# Side-chain changes in a helical minibinder against a secretion sorting domain

## The target and its site

The target is a secretion system C-terminal sorting domain-containing protein from the FCB group of bacteria, and the sequence used here may be only one domain of it. Domains of this family typically mark proteins for export by the type IX secretion system. The binder is a minibinder of 94 residues with four helices. Its structures are computed, and the effects on binding, plausible as they may be, are likewise predictions and not measurements.

Target sequence: MTWSRRKVRVAIRAVFPNPAKSSATICYSVAETGEYDLEIYDITGRRITTLNSGSIASGNYTAVWDISSSSGSVIPNGVFFVRLHGCGETAVQNFVVLK

Starting binder sequence: DFLDKLSKEEKEKVIKLIRASIKKNEELIKLVKPSYKKVRKELEKIISILKRMIKKLKNGESVDDSEIAFFFLMGGMDESQQKEFSELIKRANQ

The predicted pose of the binder on its target:
Amino acid sequence: MTWSRRKVRVAIRAVFPNPAKSSATICYSVAETGEYDLEIYDITGRRITTLNSGSIASGNYTAVWDISSSSGSVIPNGVFFVRLHGCGETAVQNFVVLK
Amino acid sequence: DFLDKLSKEEKEKVIKLIRASIKKNEELIKLVKPSYKKVRKELEKIISILKRMIKKLKNGESVDDSEIAFFFLMGGMDESQQKEFSELIKRANQ
Repeated sequence: MTWSRRKVRVAIRAVFPNPAKSSATICYSVAETGEYDLEIYDITGRRITTLNSGSIASGNYTAVWDISSSSGSVIPNGVFFVRLHGCGETAVQNFVVLK
Repeated sequence: DFLDKLSKEEKEKVIKLIRASIKKNEELIKLVKPSYKKVRKELEKIISILKRMIKKLKNGESVDDSEIAFFFLMGGMDESQQKEFSELIKRANQ
């Protein structure tokens, strides 16, 4: 993991509900327009999914992670984190899934 | 390593951040029924690592970079706490 030496210019403002059951809503912000990834990881550091990726204008945003499995991988109960990374900055937030 | 250069006052600030993280994870455990064994073990592991970091800091022992990264990623710091922690690391390593 690479540590930023500058002021944090990205933020995960909220993840709700926590614990999450069928979905989790991620409120996040970027201060500087640029290239970002918003990703969900499990406790072992394995990437589960990408919620947003690419050029993001400065502003405040919401993403929704659909945890309910209907056709793909079953998401187990556990501790996860959402990671917003870009422009040399990283913000994270852990949360719990209890289906 | 990143915490080795902190002053005593700065180490106290980091300990406060780690304690807040422990408390947040202990509150999450209260929402998790004992039957969710995997989830409870994962939260207990987070808390265990954070408590060990506090002991190391209080004893003047070095905290591994992997433990520091784990605290940042999995500890559950909010936006303001992440800023405070990042600024402490930045200042101490300039």

The site on the target is mostly strand, edged by loops. Greasy side chains (Val79, Phe81, Val92, Val96, with Ile43 and Leu98 in loops) lie among charged ones (Arg13, Arg83, Glu89), and some of the strand backbone is open to hydrogen bonding. In the starting model, helix 2 of the binder lies along Ile43, Val79 and Val96, helix 3 meets Phe81 and Val92, and helix 4 reaches Ala11 and Arg13. Each round below makes one change to the best design so far.

## The first loop and the start of helix 2

The first round makes the change Val39Ile. Val39, on helix 2 of the binder, rests against the target's Asn77 and Leu98. The short version for Val39Ile is that binding is likely much worse. The model no longer places residue 39 with confidence, so no new contacts can be read. The added carbon may simply be too much for a closely fitted spot. Val39 stays.

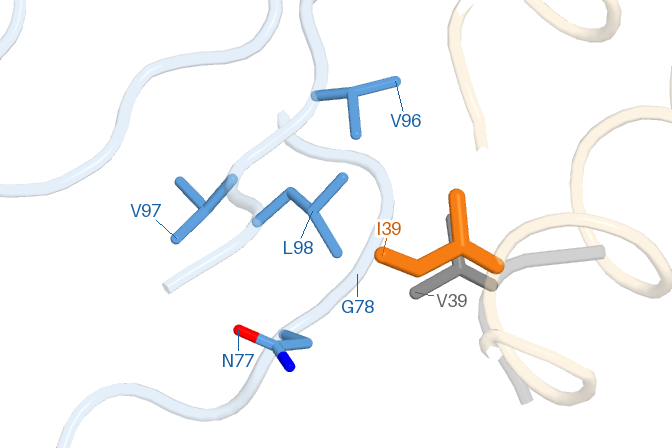
Val39Ile in close-up, with the old side chain in gray, the new one in orange and the target's Asn77, Gly78, Val96, Val97 and Leu98 in blue. In every panel, a dashed line is a polar contact in that particular model; the text follows the consensus of the predictions, so the two can differ.

Next comes Tyr36Val, in the loop before helix 2, where the binder's Tyr36 also covers the target's Asn77 and Leu98. If Tyr36Val is introduced, the predicted verdict for binding is impairment. The placement of Val36 is uncertain. Valine is much smaller than tyrosine and probably covers less of this greasy edge. The best design so far is unchanged.

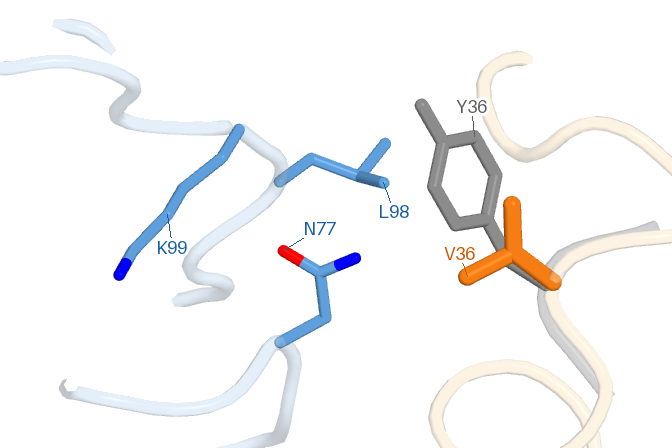
Close-up of Tyr36Val beside the target's Asn77, Leu98 and Lys99.

## The end of helix 3, the loop after it, and helix 1

The change Gly75Gln falls near the end of helix 3, where the binder's Gly75 makes only slight contact with the target's Asn94. Predicted binding of the binder to the target, given Gly75Gln, drops. Gln75 grazes the target's Val92 instead, and the whole pose shifts. Val39 gains contact with the target's Val96, but Tyr36 leaves Asn77, and Met74 loses both Ile43 and its backbone hydrogen bond to Asn94. Glycine has no side chain, so a long one here may need room that the close approach doesn't leave. Gly75 is kept.

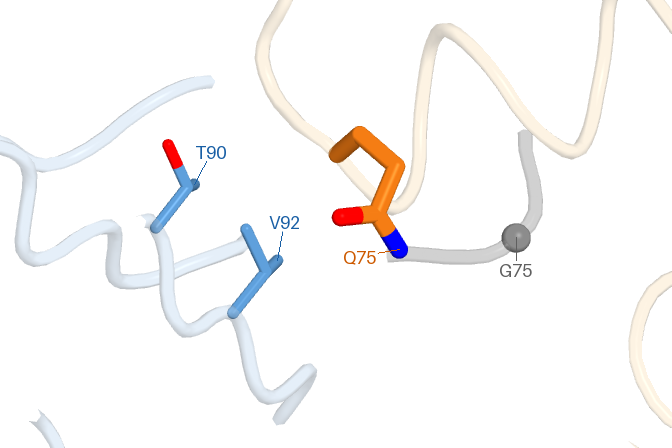
Gly75Gln with the target's Thr90 and Val92, the old binder laid onto the new pose.

In the following round the change is Met77Thr, in the loop between helices 3 and 4. Met77 has light contact with the target's Val92 and Gln93. The short version for Met77Thr is likely much worse binding. No reliable position emerges for Thr77. Threonine is shorter and more polar than methionine, which may suit the neighbourhood of Val92 poorly. Met77 remains.

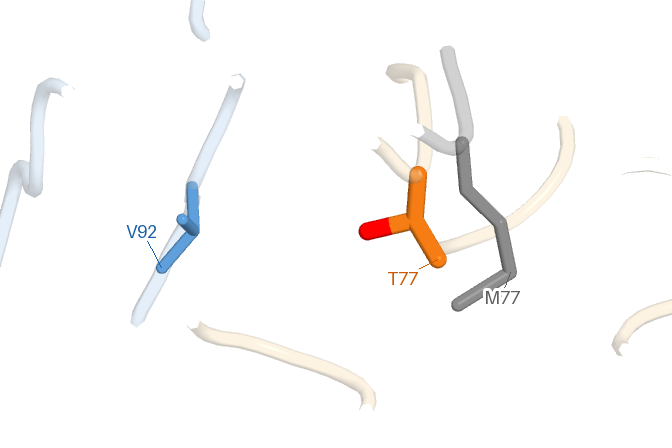
Close-up of Met77Thr and the target's Val92.

Leu28Gly is on helix 1, where the binder's Leu28 lightly meets the target's Asn18 and Val96. If Leu28Gly is introduced, the expected verdict for binding is a large impairment. The modelled position of Gly28 can't be relied on. The change removes a greasy side chain, and glycine also tends to loosen helices; either could contribute. Leu28 stays.

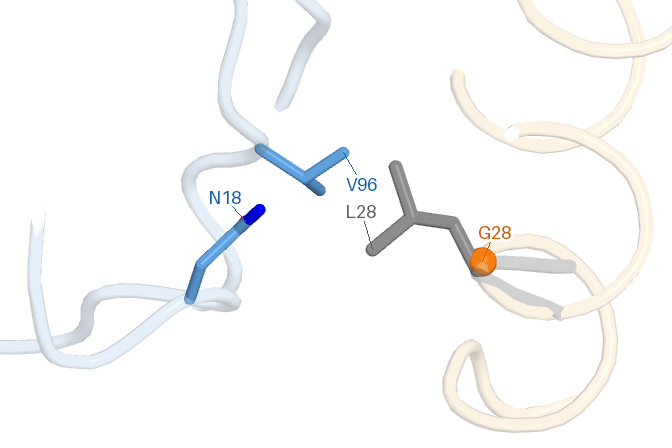
Leu28Gly near the target's Asn18 and Val96, the variant laid onto the earlier design's pose.

## Helix 4 beside the charged strand

The change Glu79Arg is at the start of helix 4. The binder's Glu79 lies against the target's Ala11 and forms a salt bridge with its Arg13. Predicted binding, given Glu79Arg, drops. Arg79 still lies against Ala11, but the salt bridge is gone. The likely reason is charge: an arginine here faces another arginine where a glutamate had an opposite partner. Glu79 is retained.

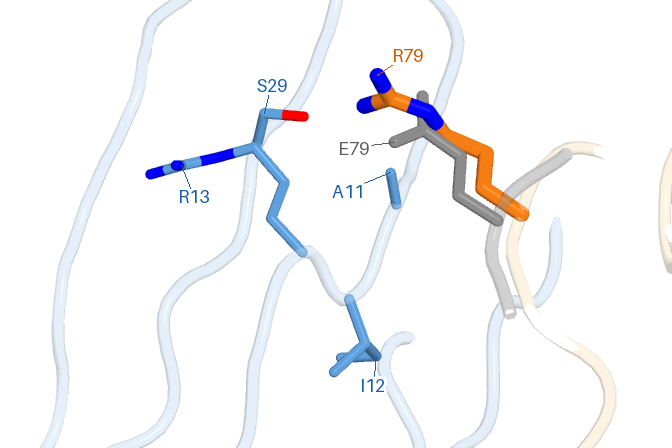
Close-up of Glu79Arg with the target's Ala11, Ile12, Arg13 and Ser29.

Further along helix 4 comes Ser86Asn. The binder's Ser86 has no steady contact with the target. The short version for Ser86Asn is likely better binding. Asn86 has no steady contact in this model either, so the contacts don't explain the gain. Asn86 is carried forward in the best design so far.

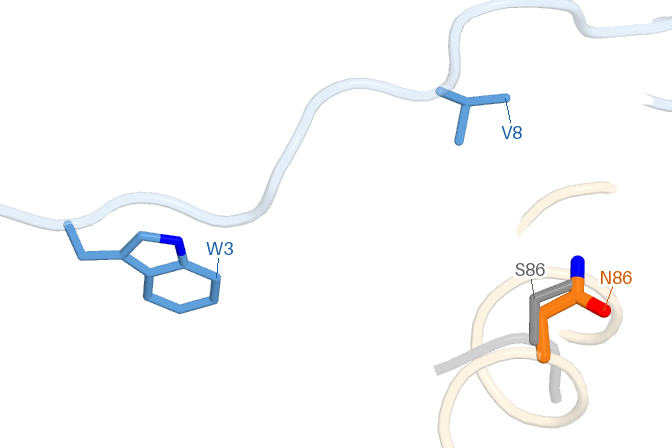
Close-up of Ser86Asn with the target's Trp3 and Val8.

## The aromatic stretch of helix 3 and its neighbours

Phe72Tyr is on helix 3, where the binder's Phe72 rests against the target's Thr90 and Val92. If Phe72Tyr is introduced, the predicted verdict for binding is impairment. Tyr72 keeps its contact with Val92 and makes a hydrogen bond to the backbone of the target's Thr90. That bond evidently doesn't repay the change in the prediction, perhaps because the added hydroxyl is poorly suited to a mostly greasy contact. Phe72 stays.

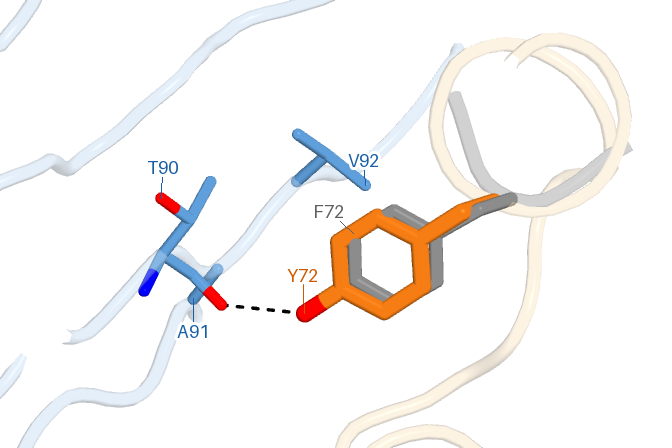
Phe72Tyr in close-up, with the target's Thr90, Ala91 and Val92.

The next change, Lys38Ile, is at the start of helix 2. The side chain of the binder's Lys38 makes a hydrogen bond to the backbone of the target's Asn77. Binding to the target, given Lys38Ile, is predicted to drop sharply. Ile38 finds no steady partner on the target. Isoleucine's side chain can't form hydrogen bonds, and the loss of that link probably matters. Lys38 is kept.

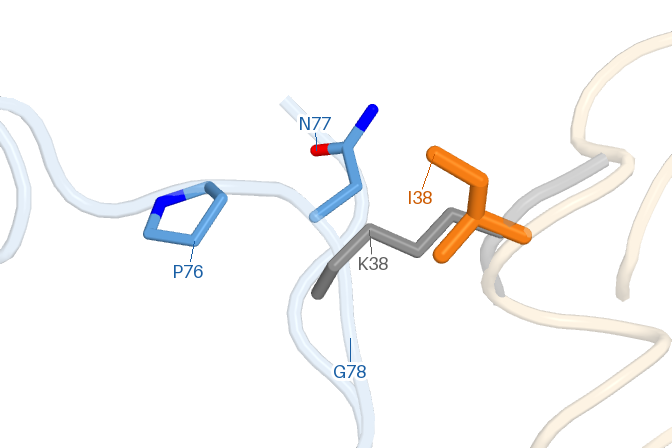
Close-up of Lys38Ile beside the target's Pro76, Asn77 and Gly78.

Glu87Gln, on helix 4, removes a negative charge from a binder residue with no steady contact on the target. The short version for Glu87Gln is likely no real change in binding. Gln87 has no steady contact either, which fits a position that contributes little directly. The best design so far keeps Glu87.

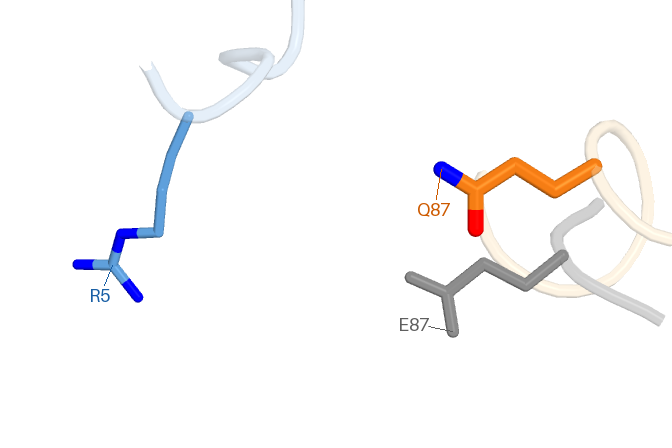
Glu87Gln in close-up with the target's Arg5.

On helix 2, the change Ile46Thr affects a binder residue that rests against the target's Ile43 and Val79. If Ile46Thr is introduced, the computed verdict for binding is a large impairment. The model gives no dependable placement for Thr46. Threonine is smaller and more polar, so it probably fills this greasy contact less well. Ile46 stays.

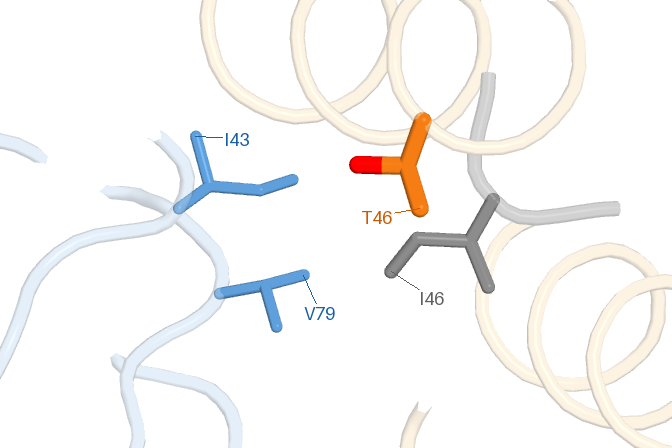
Close-up of Ile46Thr and the target's Ile43 and Val79.

Position 72 changes again with Phe72Glu; Phe72 still lies against the target's Thr90 and Val92. Predicted binding of the binder, given Phe72Glu, drops. Glu72 only brushes Val92. Elsewhere, Leu28 gains Asn18 and Leu73 gains Val92, while Ile46 leaves Ile43, and Met74 loses Val79 and its backbone hydrogen bond to Asn94. A charged side chain is an unlikely match for a greasy contact. Phe72 is retained.

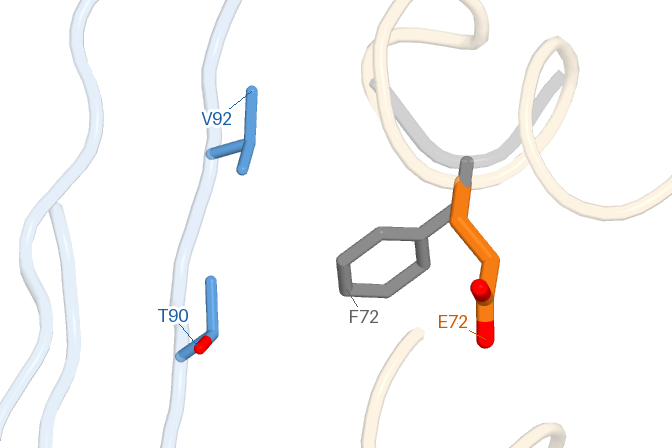
Phe72Glu in close-up, with the target's Thr90 and Val92.

## The middle of helix 4

Lys83Ala shortens a binder side chain that lies against the target's Val8. The short version for Lys83Ala is likely much better binding. Ala83 scarcely meets Val8, but the pose shifts. The binder's Phe71 now rests against the target's Tyr41, Phe81 and Arg83. In exchange, Phe72 leaves Val92, Leu73 leaves Phe81 and Met74 leaves Ile43. The smaller side chain may let the binder settle differently, with the benefit coming from Phe71 more than from residue 83 itself. The best design so far now carries both Asn86 and Ala83.

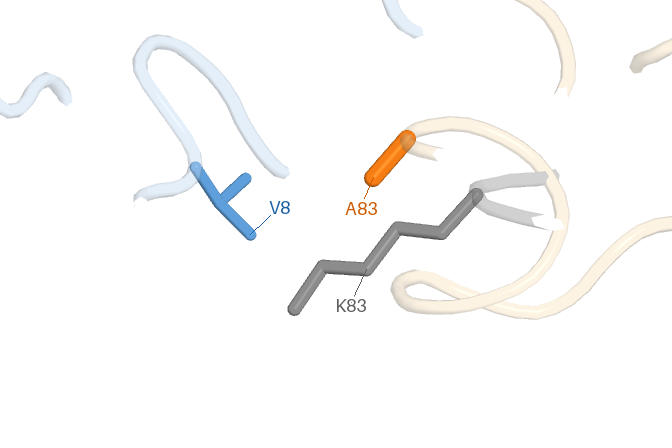
Close-up of Lys83Ala and the target's Val8.

One residue earlier, the change is Gln82Asn. The binder's Gln82 lies against the target's Ala91, and its side chain makes a hydrogen bond to the backbone of Val92. If Gln82Asn is introduced, the predicted verdict for binding is a large impairment. Asn82 keeps both contacts in the model; the listed loss is between Phe71 and Val92. Asparagine is one carbon shorter, but the contacts don't account for so large a drop. Gln82 stays.

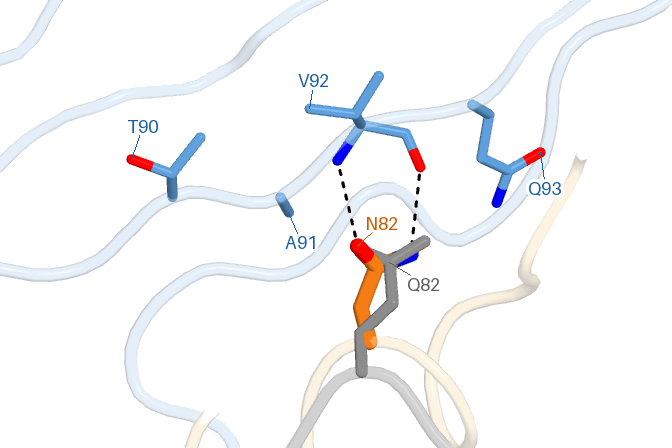
Gln82Asn in close-up, with the target's Thr90, Ala91, Val92 and Gln93.

## Helix 3, the loops and helix 2 in the shifted pose

Phe72Tyr now appears in the new background, where the binder's Phe72 rests against the target's Ile43 and Phe81. Predicted binding, given Phe72Tyr, falls steeply. Tyr72 turns up instead against Val92, with a side-chain hydrogen bond to the backbone of Thr90, and the pose shifts. Leu73 regains Phe81, and Met74 gains Ile43 and Val79, but Phe71 loses Tyr41, Phe81 and Arg83. The hydroxyl is probably unwelcome in the greasy setting of Ile43 and Phe81. Phe72 is kept.

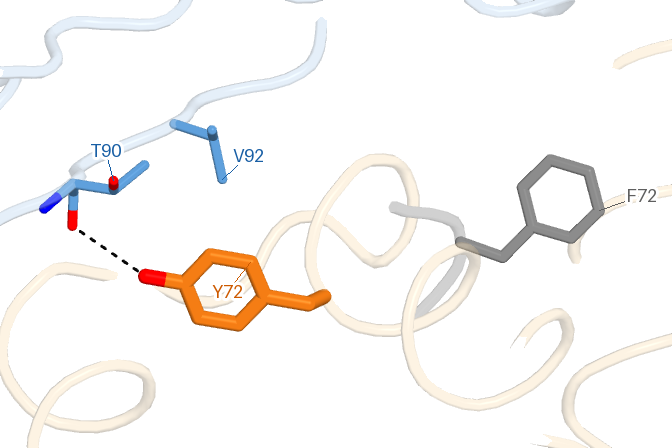
Phe72Tyr with the target's Thr90 and Val92, the old binder laid onto the new pose.

In the loop before helix 2, the change is Tyr36Ile. The binder's Tyr36 now lies against the target's Leu98. The short version for Tyr36Ile is likely no real change in binding. Ile36 keeps the contact with Leu98. Isoleucine is greasy and larger than valine, which may be why it stands in for tyrosine better than Val36 does, although the two are modelled in different backgrounds. The best design so far keeps Tyr36.

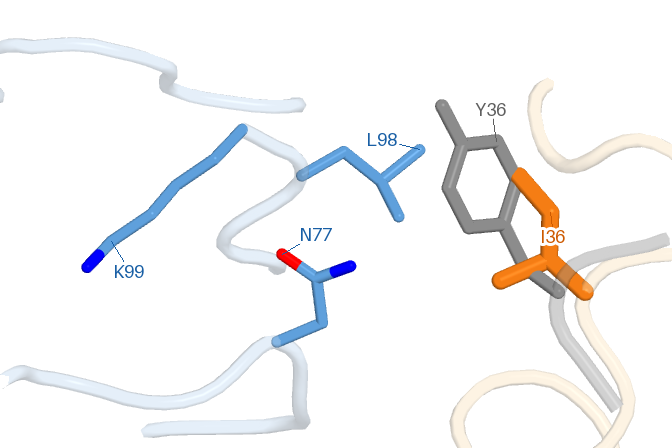
Close-up of Tyr36Ile beside the target's Asn77, Leu98 and Lys99.

Met77Tyr returns to the loop after helix 3. There the backbone of the binder's Met77 makes a hydrogen bond to the target's Gln93. If Met77Tyr is introduced, the expected verdict for binding is a large impairment. The backbone bond survives, and the side chain of Tyr77 adds one to the backbone of Val92. But the pose shifts: Glu10 and Lys13 move onto the target's Trp3 and Leu28 onto Asn18, while Glu42 leaves Val79 and Phe71 leaves Tyr41 and Phe81. The bulkier tyrosine may force this rearrangement. Met77 stays.

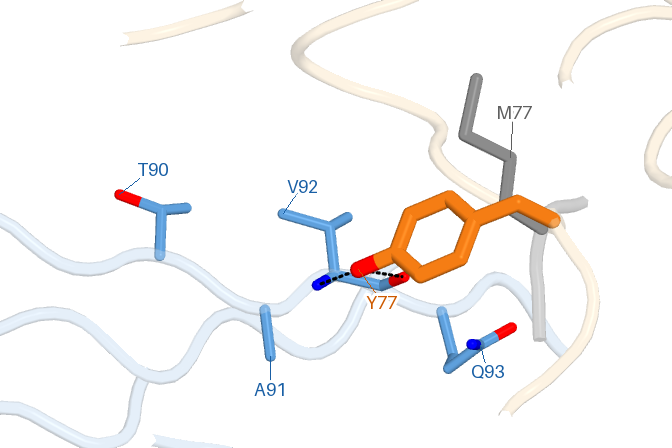
Met77Tyr in close-up, with the target's Thr90, Ala91, Val92 and Gln93.

Val39Ser affects a binder residue that now rests against the target's Asn77, Val96 and Leu98. Binding to the target, given Val39Ser, is predicted to drop sharply. Ser39 has no trustworthy placement. Serine is smaller and polar, a probable mismatch for Val96 and Leu98. Val39 is retained.

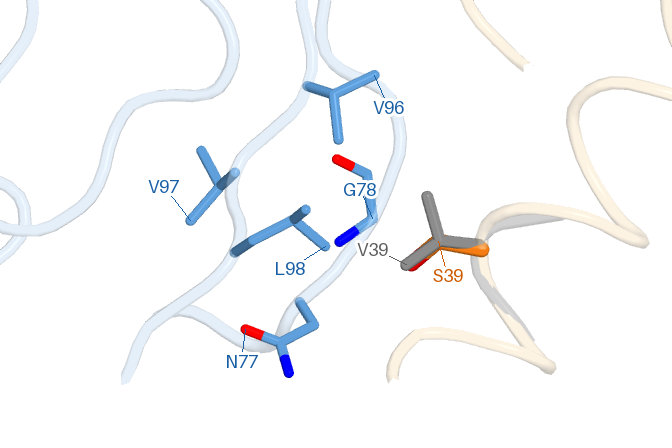
Val39Ser near the target's Asn77, Gly78, Val96, Val97 and Leu98, the variant laid onto the earlier design's pose.

Gly75Phe is at the end of helix 3, where the binder's Gly75 and the target's Asn94 share a hydrogen bond between backbones. The short version for Gly75Phe is likely much worse binding. Phe75 only grazes Val92 and Asn94, and the backbone bond is lost. In the shifted pose, Leu28 gains Asn18 and Met74 gains Phe81, but Phe71 loses Tyr41, Phe81 and Arg83. As with Gln75, a large side chain probably hinders the close approach. Gly75 stays.

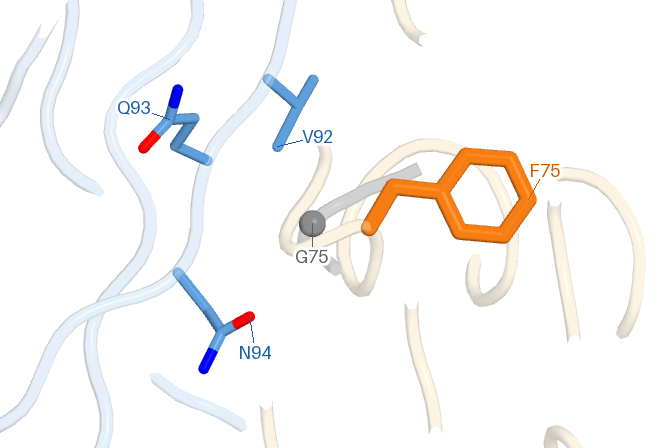
Close-up of Gly75Phe with the target's Val92, Gln93 and Asn94.

## The resulting design and what the target wants

The overall best design carries Ser86Asn plus Lys83Ala and is predicted to bind far better than the starting binder.

Final binder sequence: DFLDKLSKEEKEKVIKLIRASIKKNEELIKLVKPSYKKVRKELEKIISILKRMIKKLKNGESVDDSEIAFFFLMGGMDESQQAEFNELIKRANQ

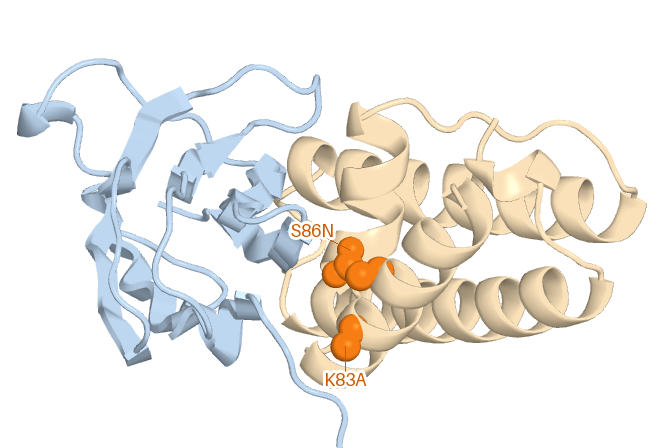
The whole final complex, with the target in pale blue, the binder in pale orange and the side chains that differ from the start as orange spheres.

On helix 2, the predictions favor a greasy side chain of valine's size at position 39, facing the target's Asn77, Val96 and Leu98: both the larger isoleucine and the polar serine fare much worse. Ile46 plays a similar part against Ile43 and Val79, where threonine does poorly. Position 36 seems to want greasy bulk over Leu98, with tyrosine and isoleucine about equal and valine weaker. Lys38 earns its place through its bond to the backbone of Asn77.

On helix 3, position 72 favors a purely greasy aromatic: tyrosine is disfavored in both poses, and glutamate in the one where it is modelled. Position 75 favors glycine, whose backbone can meet that of Asn94. In the loop that follows, methionine is preferred at 77 over both a smaller and a larger residue carrying a hydroxyl. Phe71 accompanies the large predicted gain, but it is never changed itself, so its own share remains open.

On helix 4, a negative charge at position 79 suits Arg13, and glutamine at 82 is preferred over asparagine for reasons the contacts leave unclear. Alanine at 83 is favored over lysine, apparently through the shift in pose. Asn86 makes a hydrogen bond to the backbone of Thr90 in the final model, but not in the round where it is introduced, so that bond can't be taken as the cause of its gain. On helix 1, Leu28 is preferred over glycine.

Overall, the predictions favor closely sized greasy side chains over the target's greasy patches, side chains that can bond to its exposed backbone, and negative charge near Arg13. They advise against positive charge at position 79, bulk at position 75, and polar groups set into the greasy contacts, even when these bring a new hydrogen bond.